Biochemist: What surface of the target does the binder cover?

Structural biologist: The target is a bacterial DUF1330 domain-containing protein. The binder, a nanobody, lies across a helix, the neighbouring strands and their loops, where hydrophobic side chains sit beside charged ones. All structures and binding outcomes here are computed, not measured.

Biochemist: The target sequence is: MAVYLIADVKVTDDAWISDYATNVHDIVHNHGGKYLSRSGNITTIEGEELGTTLLALLEFPSAEAVQAFVNDPAYAKYRQARQAGSISRFHIIDDTDAAGTIPYLPKG

The starting nanobody, our first template, is: DVQLQESGGGLVQAGGSLRLSCAASGSISRFFSVGWWRQAPGKEREFVARIAVGNKIELADSVKGRFTISIDSAENTLALQMNRLKPEDTAVYYCFALYLSEYWGQGTQVTVSS

Predicted structure:
């Protein structure tokens, strides 16, 4: 079972970015997570543009692991710097299929 | 992999003008910050000018009123217009860009003679 963290980061100040980008992925890894993507190469194919700077897609083994990462004291200074220098939207979704019709996904 | 290449350096008399350009291998508009730093012989590299997020222009006090920074999106270049140059402006000028990493050009020499 996996959960995905969708991080939508609209950068408002850039002073925090290099330090965050260099160090945070190791903290994610310590909680069993990994980046699947961390990119500003956003193309809108349909609908309204997101109006953001970066999207990151991360995979974690559980929602509990995401909470442990978010609450890790080692992450706190990076979280605070990101929050001060961006408009961020972090969301979790699981690996289930609500309709139960996709053979390789569990029903949820 | 981002590559930055400066051009437009040279020798100019005090009071003169030069325009530096920086070509980027990727779209310059995707960087969170682009700018110019300079290094004089025997000195540490110092900030000159940048365009930051929200198109905020920041200039070092020593160049305010004399230098102008801009992006030419059509040519995918960053420019530094340097007016009323002083001998103190003599340095190697480096193009700088910030995305998730810092990227630096090779530098271009600017020499201002009396």
């Amino acid at each position: 079972m996996a959960v995905y963290l969708i991080a939508d980061v609209k950068v408002t100040d850039d002073a925090w970015i290099s330090d965050y980008a260099t160090n945070v992925h190791d903290i994610v890894h310590n909680h069993g997570g990994k980046y699947l993507s961390r990119s500003g190469n956003i193309t809108t194919i349909e609908g309204e543009e997101l109006g953001t700077t970066l999207l990151a897609l991360l995979e974690f083994p559980s929602a509990e692991a995401v909470q442990a990462f978010v609450n890790d004291p080692a992450y706190a200074k990076y979280r605070q710097a990101r929050q001060a220098g961006s408009i961020s939207r972090f969301h979790i979704i699981d690996d289930t299929d609500a309709a139960g019709t996709i053979p390789y996904l569990p029903k949820g | 992999d981002v590559q930055l290449q400066e051009s437009g350096g040279g020798l100019v008399q005090a009071g003169g003008s030069l325009r530096l350009s920086c070509a980027a291998s990727g779209s310059i508009s995707r960087f969170f910050s682009v700018g110019w730093w300079r290094q004089a012989p025997g000195k540490e590299r110092e900030f000159v000018a940048r365009i930051a997020v929200g198109n905020k222009i920041e200039l070092a006090d020593s160049v305010k009123g004399r230098f102008t920074i801009s992006i030419d999106s059509a040519e995918n270049t960053l420019a530094l217009q340097m007016n009323r140059l002083k001998p103190e402006d003599t340095a190697v000028y480096y193009c700088f860009a910030l995305y998730l990493s810092e990227y630096w050009g090779q530098g271009t020499q600017v020499t201002v003679s009396s």

Numbering runs sequentially along each chain, with no antibody scheme. How does the candidate with R30->H in CDR1 and A52->Y in CDR2 fare?

Structural biologist: It is predicted to bind worse. In the template, R30 grazes the target's N41 and A52 grazes its D14. The candidate has no reliable placement on the target, so its contacts are unknown. Tyrosine may be awkward where alanine sat, but either edit could be responsible.

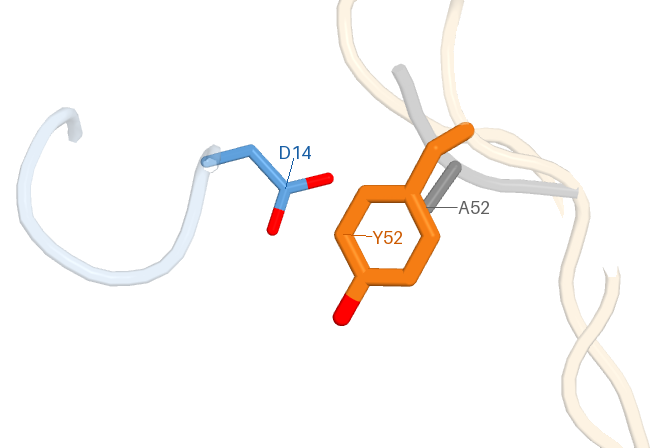
A52->Y laid onto the template's pose near D14, with the old side chain gray, the new one orange and target residues blue. These views use one predicted model apiece and draw its polar contacts as dashes; the description keeps to bonds found in a majority of the models.

Biochemist: What about L98->W in CDR3?

Structural biologist: Predicted binding is worse. L98 rests against the target's D14, whereas the tryptophan candidate finds no dependable pose. I infer that the large, rigid indole fits poorly in the space leucine occupies.

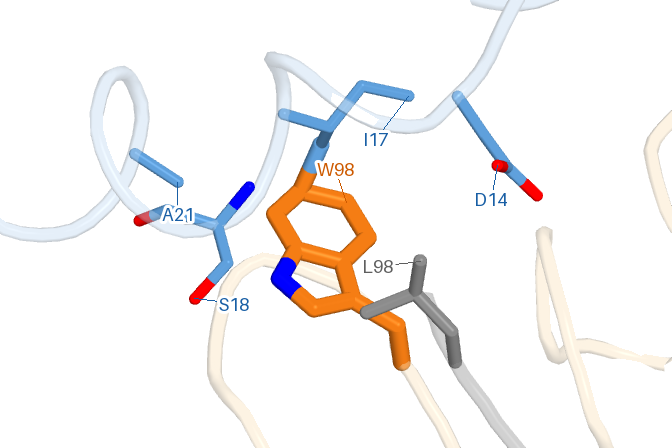
L98->W with target residues D14, I17, S18 and A21.

Biochemist: And F32->M in CDR1 with R50->Y in CDR2?

Structural biologist: That pair is predicted to bind worse. F32 lies against the target's I17 and T53, and R50 forms a salt bridge with its D14. The candidate's position is uncertain. Methionine stays hydrophobic, while tyrosine gives up the positive charge, making it a plausible but unproven culprit.

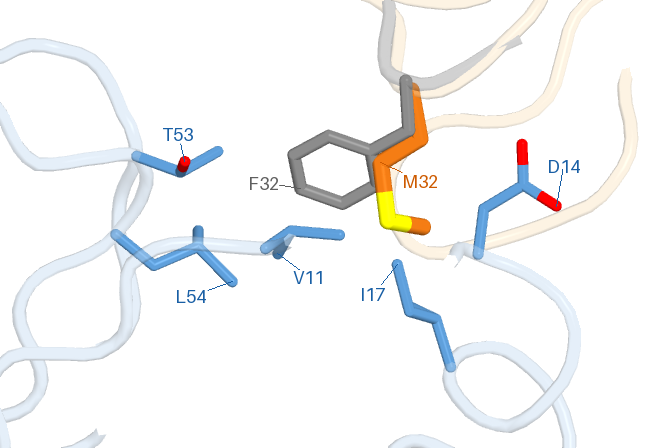
F32->M laid onto the template's pose, with target residues V11, D14, I17, T53 and L54.

Biochemist: What does A52->R do by itself?

Structural biologist: Predicted binding stays about the same. Where alanine only skims the target's D14, arginine forms salt bridges with D13 and D14. However, the binder's R50 loses its own bridge to D14, so the gain and loss may cancel. The template stays.

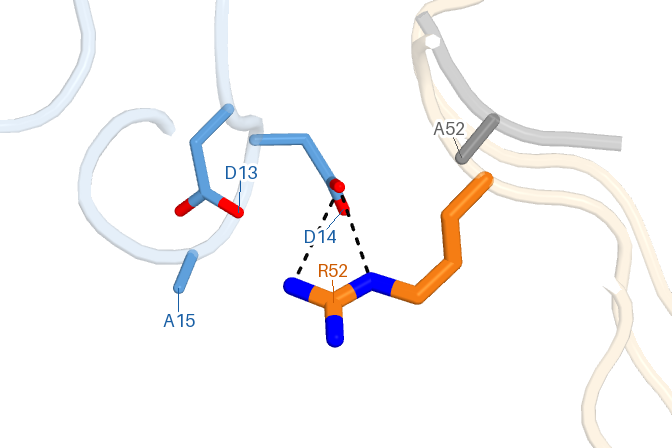
A52->R with target residues D13, D14 and A15.

Biochemist: How about R30->K with F32->N, both in CDR1?

Structural biologist: The prediction is for worse binding, with no trustworthy pose. Lysine keeps the charge of R30, which only brushes the target's N41. Asparagine puts a small polar amide where phenylalanine covered the target's I17 and T53. That seems the greater disruption, though the edits are not separated.

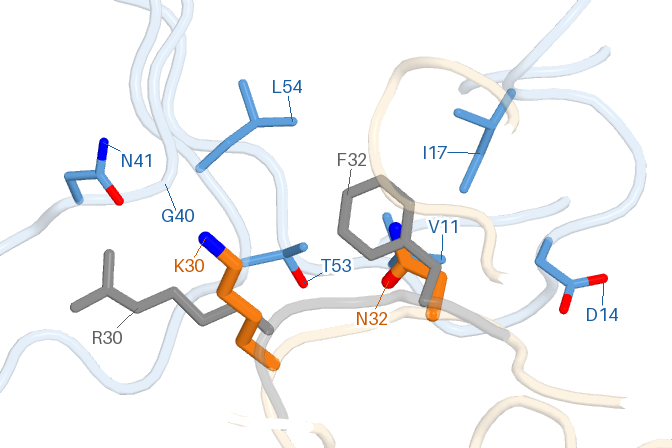
F32->N and R30->K with target residues including I17, N41 and T53.

Biochemist: And F32->Q together with R50->I?

Structural biologist: This candidate is also expected to bind worse, and cannot be placed with confidence. Glutamine is a polar replacement for the ring against the target's I17 and T53, and isoleucine cannot form a salt bridge with its D14. Either loss might be enough.

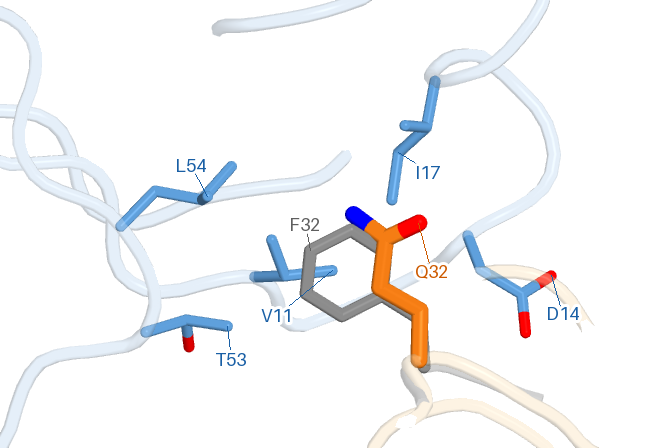
F32->Q laid onto the template's pose, with target residues including I17 and T53.

Biochemist: What happens with A52->F and, in CDR3, Y99->H?

Structural biologist: Binding is predicted to be worse. Y99 hydrogen-bonds to the backbone of the target's G40, and A52 sits at the edge of its D14. No clear pose emerges after the edits. The shorter histidine might miss that bond, or phenylalanine might suit the acidic loop poorly.

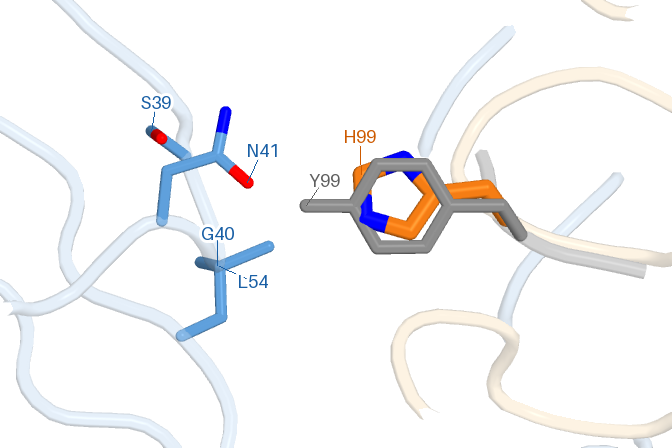
Y99->H with target residues S39, G40, N41 and L54.

Biochemist: What of L98->F with L100->M, both in CDR3?

Structural biologist: They are predicted to bind worse, leaving the pose unresolved. In the template, L98 meets the target's D14, and L100 leans on its A21 and R38. Both replacements are hydrophobic, so shape may be the problem. An aromatic ring at 98 also featured in the tryptophan candidate.

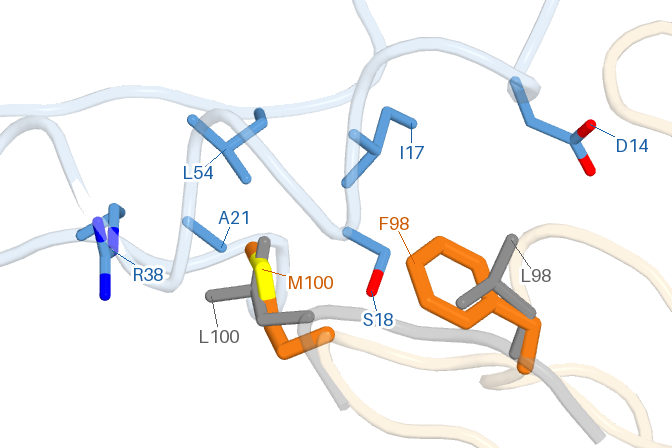
L100->M and L98->F with target residues D14, I17, S18, A21, R38 and L54.

Biochemist: And R30->K with S33->G in CDR1?

Structural biologist: Worse predicted binding, with no settled placement. R30 and S33 make only glancing contact with the target's N41 and D14, respectively, so the contacts explain little. Glycine could loosen the binder's backbone.

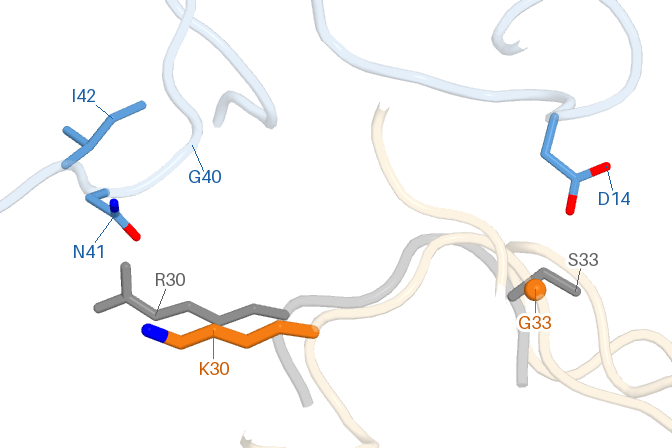
R30->K and S33->G with target residues D14, G40, N41 and I42.

Biochemist: How does R50->K fare on its own?

Structural biologist: It is predicted to bind better. Lysine keeps the salt bridge to the target's D14. Meanwhile the binder's S33 gains a hydrogen bond to D14, and its L98 comes to rest against the target's I17. Perhaps lysine's smaller charged group lets these neighbours settle closer. This candidate becomes the template.

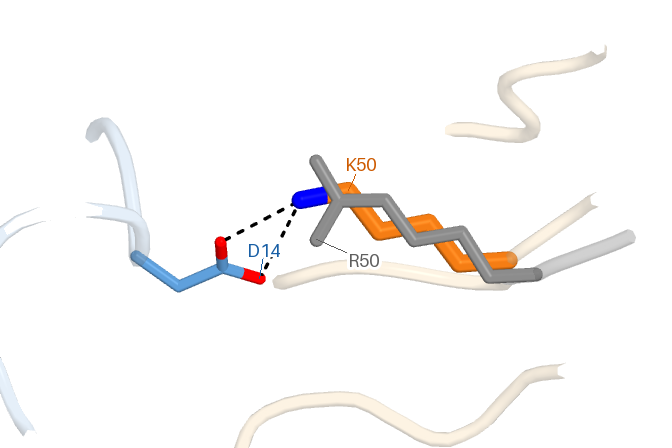
R50->K with target residue D14.

Biochemist: With K50 in place, what about E102->Y in CDR3?

Structural biologist: The prediction is essentially unchanged. Glutamate and tyrosine both lie against S18 on the target's helix, which suggests that this contact does not need an acidic side chain. The template keeps E102.

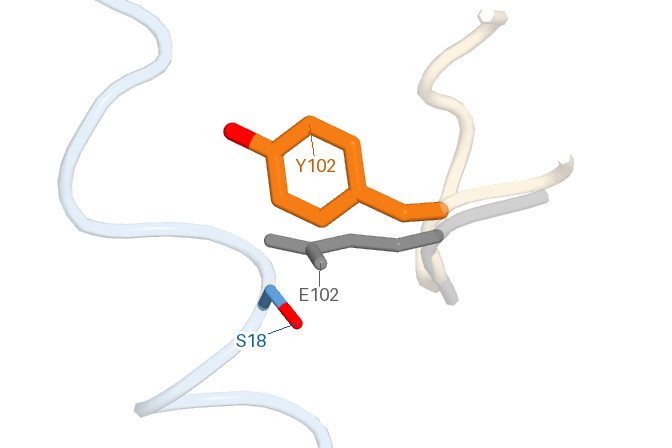
E102->Y with target residue S18.

Biochemist: And S33->G combined with E102->D?

Structural biologist: That candidate is predicted to bind far worse and has no reliable pose. Glycine lacks the hydroxyl that bonds to the target's D14. Aspartate is shorter than glutamate, so it may reach the target's S18 less well while holding its negative charge nearer the backbone.

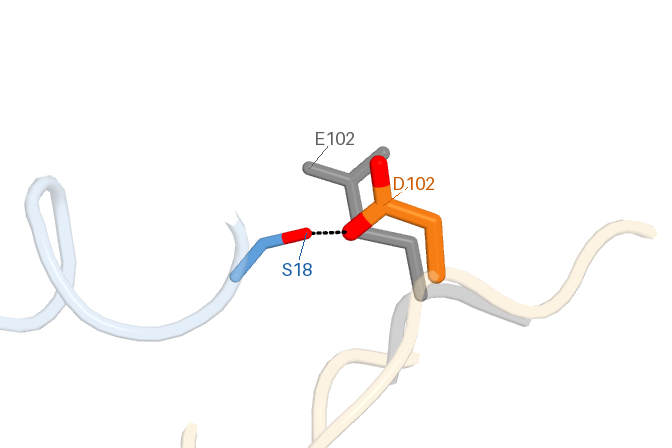
E102->D with target residue S18.

Biochemist: What does S33->G do alone?

Structural biologist: It is predicted to bind worse, though less severely than the pair. The hydrogen bond to the target's D14 gives way to a faint touch. The cost could come from that bond, from lost side-chain bulk or from added flexibility. The comparison also suggests that E102->D does harm, at least alongside glycine.

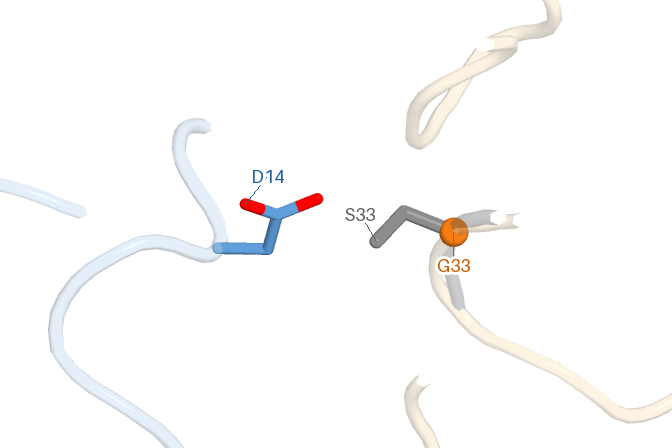
S33->G with target residue D14.

Biochemist: How about F32->I in CDR1 with S101->L in CDR3?

Structural biologist: Together they are predicted to bind better. In this template F32 contacts the target's I17, T53 and L54. Isoleucine keeps I17 and T53 and trades L54 for V11, so a branched aliphatic group seems to suit this largely hydrophobic patch. S101 has no consistent target contact, while leucine lightly brushes the target's S18 and T22. Neither edit can be credited alone, and both enter the template.

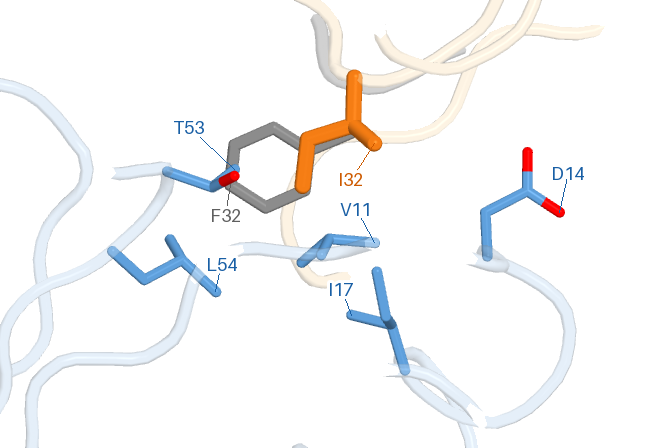
F32->I with target residues V11, D14, I17, T53 and L54.

Biochemist: What follows from V53->I in CDR2 with L100->G in CDR3?

Structural biologist: Far worse predicted binding. The binder's V53 nestles against the target's V11 and T12, and L100 now lies against its R38 and L54. The candidate cannot be positioned reliably. Glycine removes the entire leucine side chain, probably leaving a gap, although the larger isoleucine may contribute.

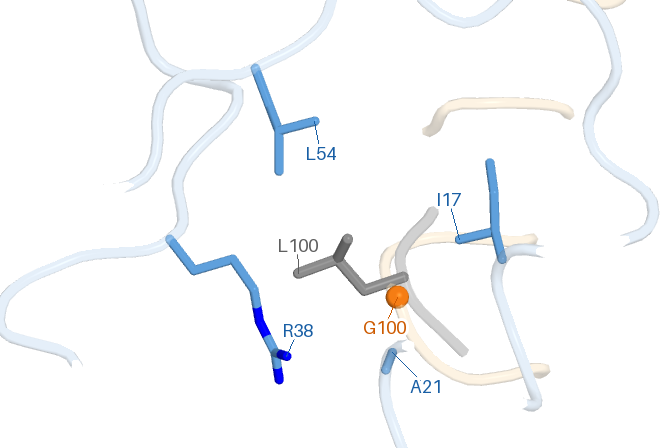
L100->G with target residues I17, A21, R38 and L54.

Biochemist: And V53->L with L100->F?

Structural biologist: This pair is predicted to bind worse. Leucine at 53 keeps the target's V11 but loses T12. Phenylalanine at 100 keeps the target's L54 and reaches I17 and G40, but gives up R38. The binder's Y99 also stops resting against G40, so the new ring may be displacing a useful neighbour.

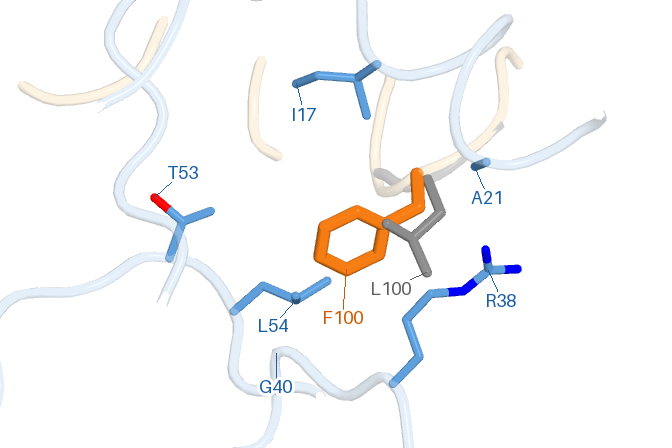
L100->F with target residues I17, A21, R38, G40, T53 and L54.

Biochemist: What about S33->A with E102->K?

Structural biologist: The candidate is predicted to bind better and becomes the template. The contacts don't explain it: alanine loses the hydrogen bond to the target's D14, lysine meets its S18 just as glutamate did, and the binder's L98 loses contact with I17. Swapping a negative charge for a positive one may suit a surface carrying D13 and D14, but neither edit is isolated. The hydrogen bond is dispensable in this combination, so glycine's drawback may be flexibility or lost bulk.

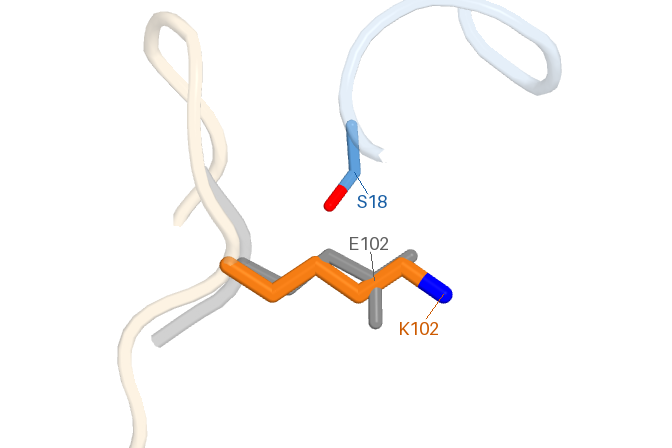
E102->K with target residue S18.

Biochemist: Which design is best overall?

Structural biologist: The one carrying F32->I, S33->A, R50->K, S101->L and E102->K. It is predicted to bind far better than the start, with moderate confidence in the modelled interface. Its sequence is: DVQLQESGGGLVQAGGSLRLSCAASGSISRFIAVGWWRQAPGKEREFVAKIAVGNKIELADSVKGRFTISIDSAENTLALQMNRLKPEDTAVYYCFALYLLKYWGQGTQVTVSS

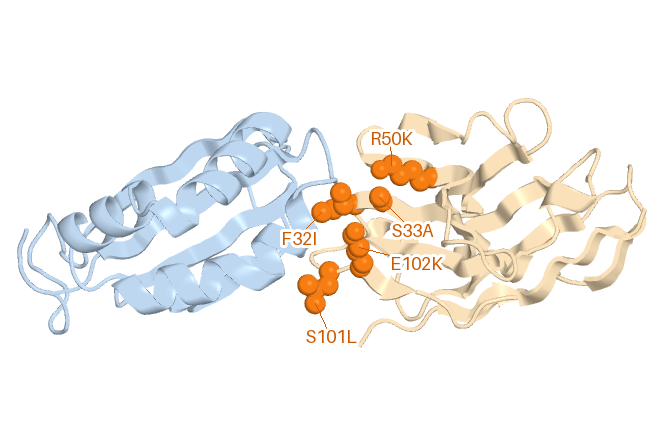
The final complex, with the target pale blue, the binder pale orange and side chains that differ from the start as orange spheres.

Biochemist: So what does this target want from a binder?

Structural biologist: The predictions favor a positive charge facing the target's D14, best supplied by K50, surrounded by moderately sized hydrophobic side chains. I32 covers the target's V11, I17 and T53; V53 meets its V11 and T12; L98 rests on its D14; and L100 lies against its R38 and L54. Y99 provides a hydrogen bond to the target's G40 backbone. Beside the target's helix, L101 and K102 are favored, and so is A33 near D14, though each arrives with a partner edit.

The clearest things to avoid are tryptophan at binder position 98 and glycine at 33. Evidence from paired edits also argues, less firmly, against polar amides at 32, uncharged residues at 50, aromatics at 52, aspartate at 102 and replacing V53, Y99 or L100. An added salt bridge, as from R52, offers no predicted gain when it comes at the expense of an existing one.